# Design review: a minibinder against a Vagococcus group-specific protein

Target, the group-specific protein from Vagococcus (possibly a single domain of it): MLTQAKVAGTVILNQENGHKKFLVKKEHDHVEFVMTEVDANYTSLACILNEIRDEVHLNTTDMDLVELTNINVGNVKMPLFVFSLDEEKNNLSFEQEQFTWEEPSTLREVLQNFQISGVPYLS

Starting design, a minibinder of 66 residues: MSEAMREFFKVIDENREKLEEILAKDPEFREQFEELIKSLKNPEVRRILEKLLVRFVARFLRLINQ

Computed backbone of the complex, before any changes:
Amino acid sequence: MLTQAKVAGTVILNQENGHKKFLVKKEHDHVEFVMTEVDANYTSLACILNEIRDEVHLNTTDMDLVELTNINVGNVKMPLFVFSLDEEKNNLSFEQEQFTWEEPSTLREVLQNFQISGVPYLS
Amino acid sequence: MSEAMREFFKVIDENREKLEEILAKDPEFREQFEELIKSLKNPEVRRILEKLLVRFVARFLRLINQ
């Protein structure tokens, strides 16, 4: 069976008090990164930006890409794009059934569930 | 063209031999670099890449000088 190319994304929200949160998609019993399929007509970056804009309803024009790495979700390897967004700059507010901002402490649990493997940071 | 993008290509061109060595020996780095280059060809997203480009240059220069 052919697997379709996929891409993952998250957003680090920089809050005015210096704290950070990150964007997750809520599932029934866990959280995960935002994910979508890569359309052959677009880059992986364009696909994940469109998903964040269209489904999460965040203003992607004010985001910066700060990290690119690879993750495994189950048996599927995909790029993870990590964006940064300043809360003060955007007057950001959203409420969605499927998406929320989580504390950094929960990021560790999310990463363990996603089996992040062999991530060579360019940093 | 932004300053971040200009500096990125300058550093890459000036250090091509070291870059090619890393690309040959590190498939994960190669995949990430190729995705970055592909994304830079899209003018609509170039601005969003600028911070990553600055970080890449700083870290690449550190890597090749050790």
């Amino acid at each position: 069976m052919l697997t379709q190319a996929k891409v993952a994304g998250t957003v680090i929200l920089n809050q005015e008090n210096g704290h950070k949160k990150f964007l997750v998609k809520k599932e029934h019993d866990h959280v995960e990164f935002v994910m979508t399929e890569v359309d052959a007509n677009y880059t992986s970056l364009a696909c994940i930006l469109n998903e964040i804009r269209d489904e999460v309803h965040l203003n992607t024009t004010d985001m910066d890409l700060v990290e690119l790495t690879n993750i495994n979700v189950g048996n599927v390897k995909m790029p993870l794009f990590v964006f940064s967004l300043d809360e003060e700059k955007n007057n950001l507010s959203f409420e969605q059934e499927q998406f929320t901002w989580e504390e950094p402490s929960t990021l560790r649990e999310v990463l363990q569930n996603f089996q992040i493997s062999g991530v060579p940071y360019l940093s | 063209m932004s300053e971040a993008m200009r500096e990125f290509f300058k550093v890459i061109d000036e250090n091509r031999e070291k870059l090619e060595e890393i690309l040959a020996k590190d498939p994960e780095f190669r995949e990430q670099f190729e995705e970055l280059i592909k994304s830079l060809k899209n003018p609509e997203v170039r601005r969003i890449l600028e911070k990553l480009l600055v970080r890449f240059v700083a870290r690449f220069l550190r890597l090749i000088n050790q």

The site lay along a target strand running from D64 to N70. Beside it, a helix carrying S44, L45, A46 and L49 formed a largely nonpolar surface with the strand residues L65, L68, F81 and F83. Polar groups bordered this surface, with D64 at one end and N70 and K77 at the other. The binder's second helix reached from target K77 and N70 across to T43 and L45, while its third helix covered target L45 and L49 and followed the strand from D64 to E67.

All structures and binding outcomes here came from computed models, and none was measured. Each variant was made from the best design at that point, called the incumbent, and was compared with it.

## Binder positions 32 and 48, along the target strand

The first variant carried Q32I, in the second helix, where the glutamine had only grazed target L68, T69, N70 and P120. The predicted verdict was a gain in binding. The isoleucine settled against target L68, T69 and N70, probably because a branched hydrocarbon covered this stretch of strand better than a flexible amide with no hydrogen-bond partner. Q32I was carried forward.

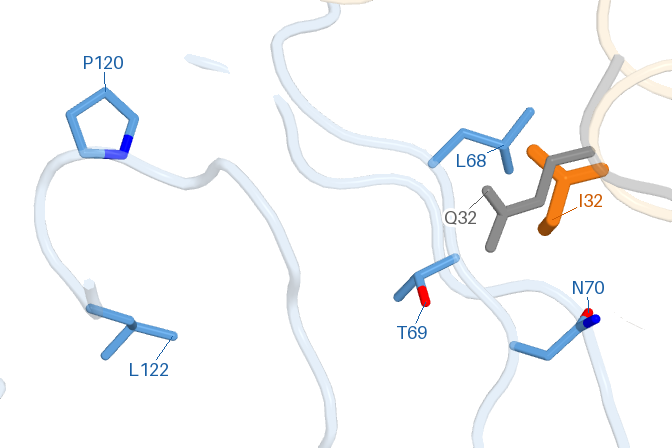
Binder change Q32I, with the old side chain in gray, the new one in orange, and target L68, T69, N70, P120 and L122 in blue. Throughout, dashed lines are the polar contacts of just the one model drawn; the description keeps to bonds found in a majority of the models.

I48A changed a third-helix residue that rested against target L49, M63, D64 and F83 and shared a backbone-to-backbone hydrogen bond with target L65. The computed call was much weaker binding than the incumbent's. Alanine kept the backbone bond but none of the side-chain packing. Among smaller shifts, binder E35 lost its hydrogen bond to the backbone of target S44, and binder L49 parted from target L65. A methyl group was presumably too small to fill this nonpolar space, and I48 stayed.

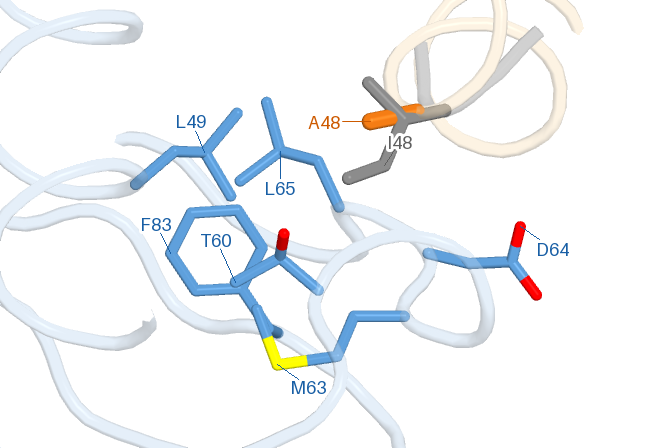
Binder change I48A among target L49, T60, M63, D64, L65 and F83.

I32A replaced the isoleucine lying on target L68, T69 and N70. Predicted binding went down sharply. The alanine made only glancing contact with target L68 and N70, and a new backbone hydrogen bond between binder E28 and target N70 did not compensate. Read alongside the glutamine result, this suggested that position 32 needed both bulk and nonpolar character. The incumbent kept I32.

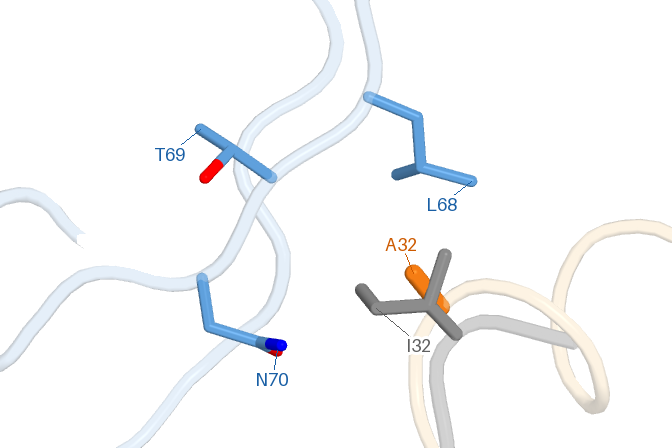
Binder change I32A opposite target L68, T69 and N70.

## The binder's charged side chains

K38L exchanged a second-helix lysine that leaned on T43, in a target loop. The modelled interface was about as good as the incumbent's. Leucine touched target T43 as well. Elsewhere, binder V45 gained contact with target L49, while binder I32 slipped off target N70 and binder E35 lost its bond to the target S44 backbone. The lysine had formed no salt bridge with the target, which may be why its charge was dispensable. The change was not adopted.

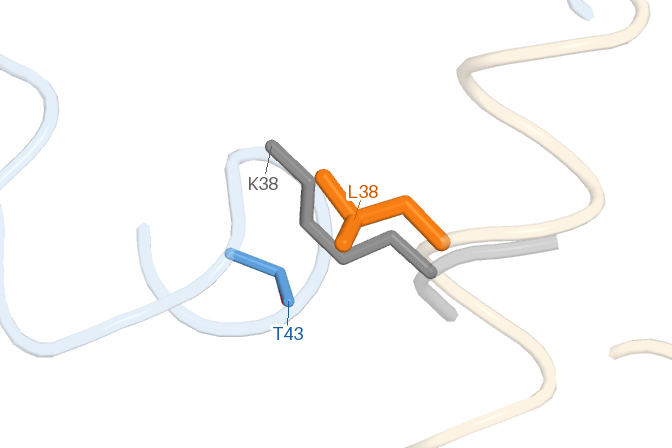
Binder change K38L next to target T43.

R47H altered a third-helix arginine that hydrogen-bonded to the backbone of target T61 and M63 and formed a salt bridge with target D64. Its predicted effect on binding, judged against the incumbent, was a reduction. Histidine only brushed target T61 and D64. Being shorter and mostly uncharged, it probably could not replace a guanidinium group that reached backbone carbonyls and a carboxylate at once. R47 was retained.

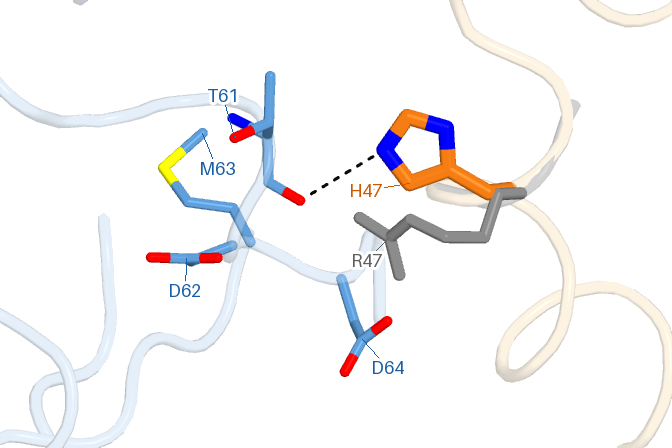
Binder change R47H with target T61, D62, M63 and D64.

E31Q put an amide in place of a second-helix carboxylate that was paired with target K77. It seemed to leave predicted affinity intact. The glutamine sat loosely near target N70 and K77 without the salt bridge, and binder E35 lost its bond to the target S44 backbone. The ion pair apparently contributed little, perhaps because binder E28 also engaged that lysine. The incumbent was unchanged.

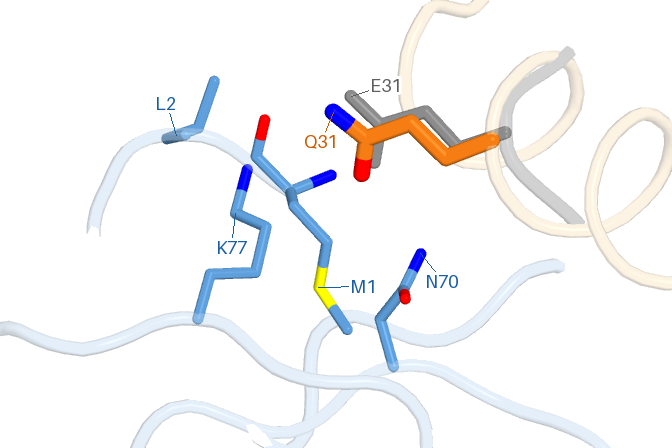
Binder change E31Q near target M1, L2, N70 and K77.

R55H replaced a third-helix arginine that donated a hydrogen bond to the backbone of target V66. The verdict from the model was a loss. Histidine scarcely reached target V66 and made no such bond, and binder I32 also lost contact with target N70. As at position 47, arginine's length was the likely advantage, so R55 stayed.

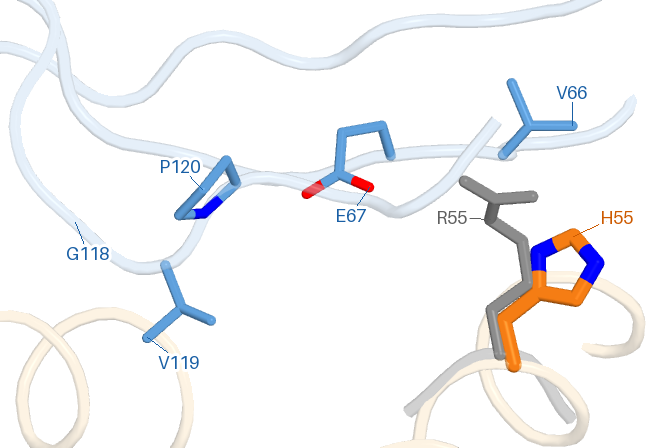
Binder change R55H with target V66, E67, G118, V119 and P120.

E28D shortened a second-helix acid that hydrogen-bonded to target N70 and formed a salt bridge with target K77. The computed call was improved binding relative to the incumbent. Aspartate made the same interactions, so the contacts did not explain the gain. One possibility is that a shorter side chain gave up less freedom of movement in holding the same partners. The incumbent became E28D+Q32I.

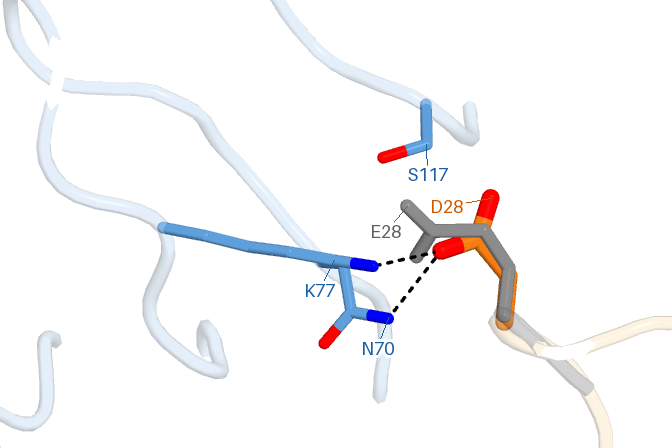
Binder change E28D facing target N70, K77 and S117.

## The third helix over target L45 and L49

I48L swapped in an isomer of the isoleucine, which in this incumbent lay against target L49, D64, L65 and F83. Predicted binding stayed about where it was. Leucine met the same residues and preserved the backbone hydrogen bond with target L65. Given the alanine result, nonpolar volume appeared to matter more here than where the side chain branched. The incumbent kept I48.

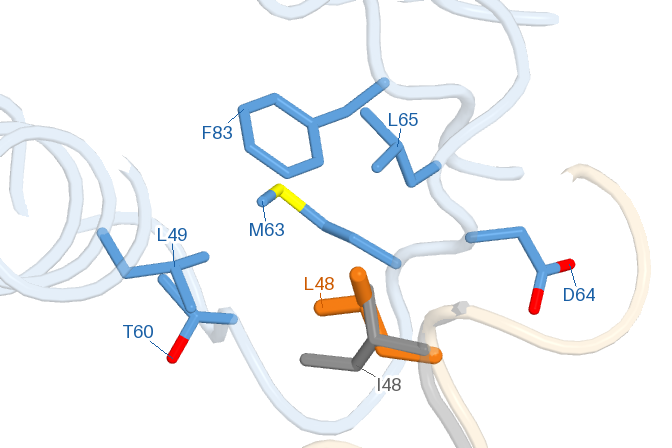
Binder change I48L surrounded by target L49, T60, M63, D64, L65 and F83.

V45H introduced an imidazole ring where valine had rested on target L45. The resulting interface was predicted to be better than the incumbent's. Histidine spread across target L45, A46 and L49. In addition, binder D28 gained a hydrogen bond to target S117, and binder I48 shifted its packing from target L65 to M63. Broader coverage of the target helix was a plausible cause, although these other adjustments may have contributed. The incumbent became E28D+Q32I+V45H.

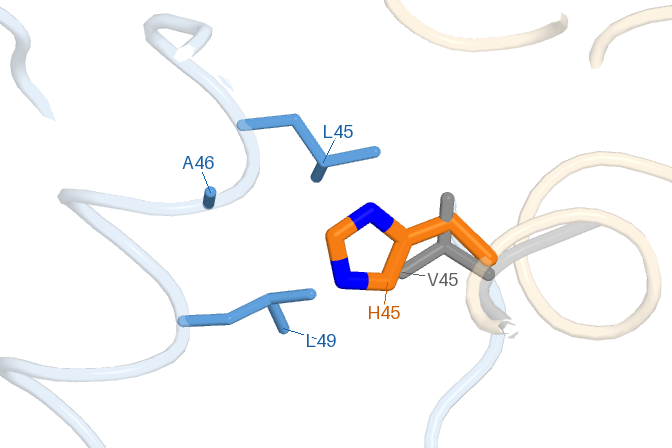
Binder change V45H against target L45, A46 and L49.

H45T put a small, branched, polar residue in place of the ring spanning target L45, A46 and L49. The expected effect was a reduction in binding. Threonine reached only target L45, as the similarly shaped valine had, and binder D28 lost its hydrogen bond to target N70. This supported the inference that histidine helped through its size and reach, and that polarity alone was insufficient. H45 was retained.

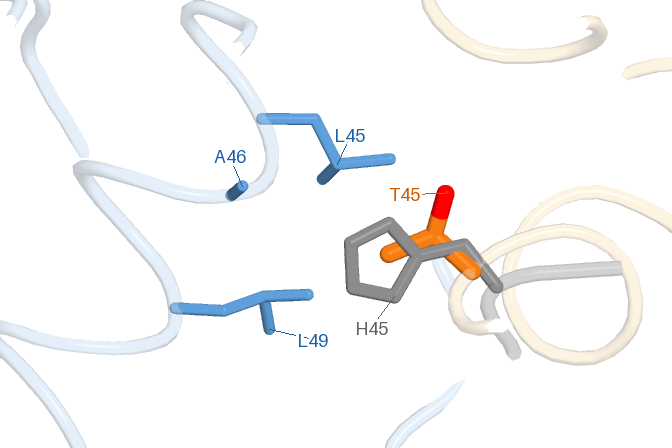
Binder change H45T beside target L45, A46 and L49.

## Both helices, from target T43 across to N70

E35W placed a large aromatic group in the second helix, where glutamate had hydrogen-bonded to target S44 and touched target L68. It seemed to diminish predicted affinity greatly. The tryptophan contacted target L2, L45, L65, L68 and F81, but the bond to S44 was gone. Its neighbors also suffered: binder D28 lost its bond to target S117, binder I32 left target T69, and binder S39 left target L45. The ring probably disturbed the seating of the helix, at a cost its own packing could not repay. E35 stayed.

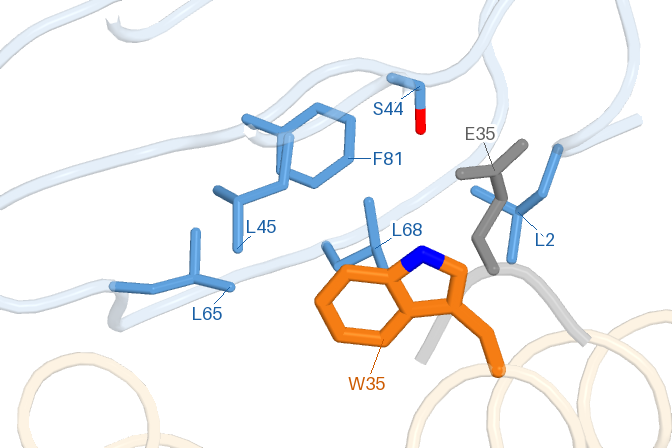
Binder change E35W amid target L2, S44, L45, L65, L68 and F81.

L49P changed the binder's own L49, a third-helix residue in contact with target L45. The predicted verdict was a large loss. The variant could not be placed reliably on the target, so its contacts could not be read. Proline lacks the amide hydrogen needed for helical hydrogen bonding, and it may have distorted the segment carrying binder R47, I48 and L52. The result therefore said little about the leucine side chain itself, which remained in the incumbent.

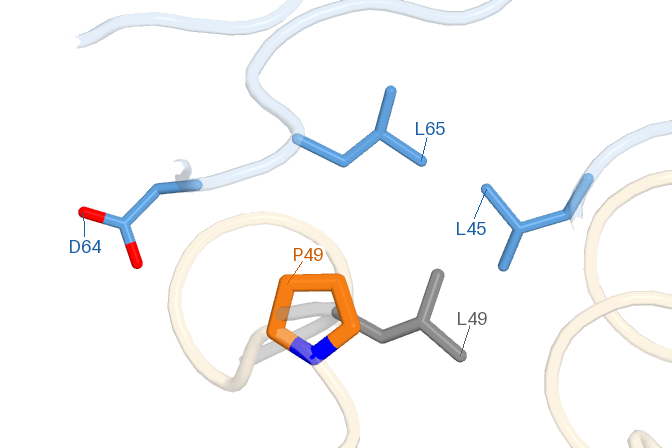
Binder change L49P, laid onto the earlier design's pose, with target L45, D64 and L65.

S39T added a methyl group to a second-helix serine that sat against target L45. The computed call was weakened binding relative to the incumbent. Threonine still touched target L45, and binder K38 gained contact with target T43, but binder L49 lost its hold on target L45. The added branch may have crowded a spot where both binder helices converged on the same leucine. S39 was kept.

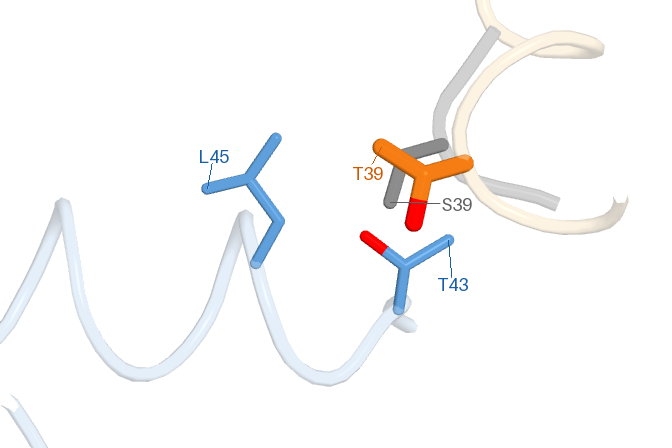
Binder change S39T close to target T43 and L45.

E31Y replaced the glutamate that, in this incumbent, hydrogen-bonded to target N70 and paired with target K77. Modelled binding held roughly steady. Tyrosine lay against target N70 and P79 instead, and binder D28 traded its hydrogen bond to target N70 for one involving the backbone. The packing may have offset the lost polar contacts, but since glutamine had also been neutral, the simpler reading was that position 31 was tolerant. The change was not carried forward.

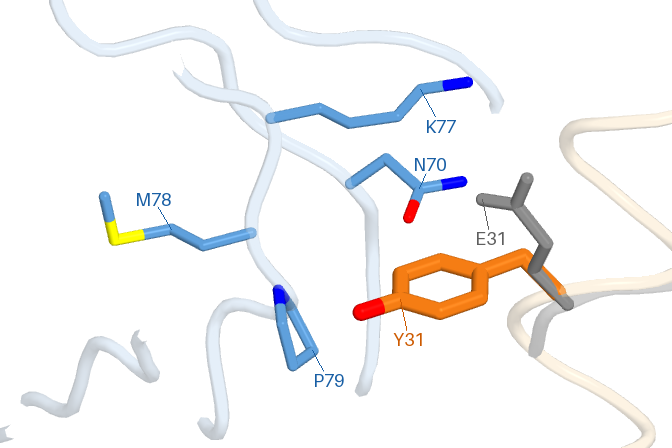
Binder change E31Y with target N70, K77, M78 and P79.

S39W substituted an indole for the serine hydroxyl next to target L45. This interface was predicted to be worse than the incumbent's. Tryptophan reached target T43, L45, L68 and F81, and binder L52 picked up target L122. However, binder D28 and E31 lost their hydrogen bonds to target N70, as did binder E35 to target S44. Together with S39T, this suggested that extra bulk here came at the expense of contacts elsewhere. The serine stayed.

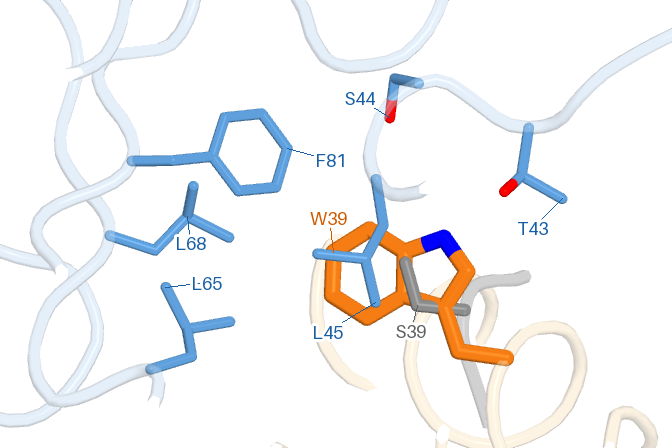
Binder change S39W among target T43, S44, L45, L65, L68 and F81.

## The whole interface

The best design overall was E28D+Q32I+V45H. It was predicted to bind far better than the starting design, and its interface was modelled with confidence.

Final sequence: MSEAMREFFKVIDENREKLEEILAKDPDFREIFEELIKSLKNPEHRRILEKLLVRFVARFLRLINQ

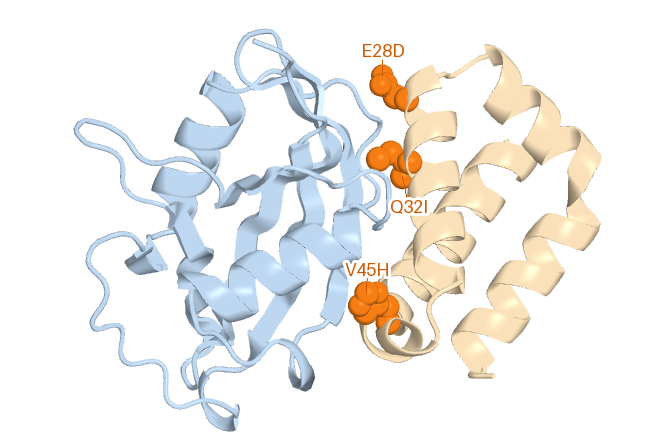
The final complex, with the target in pale blue, the binder in pale orange, and the side chains changed by E28D+Q32I+V45H as orange spheres.

The predictions favored substantial nonpolar side chains at binder positions 32 and 48: isoleucine on target L68 to N70, and isoleucine or leucine against target L49 and F83. Alanine was very costly at either position. At binder position 45, a histidine spanning target L45, A46 and L49 was preferred to the smaller valine or threonine.

Around that packing, the models favored polar side chains of suitable length. Aspartate outranked glutamate at binder position 28, facing target N70 and K77. Arginine outranked histidine at binder position 47, where it reached target D64 and the nearby backbone, and at position 55, where it reached the backbone of target V66. Binder positions 31 and 38 tolerated the replacements tried, making them the likeliest places to adjust surface properties.

The predictions argued against proline within the third helix, tryptophan in place of binder E35, and enlarging binder S39 to threonine or tryptophan. Near target S44 and L45, they favored a hydrogen-bonding glutamate and a small serine, which appeared to leave both helices well seated, over bulky residues that touched more of the target while disrupting their neighbors' contacts.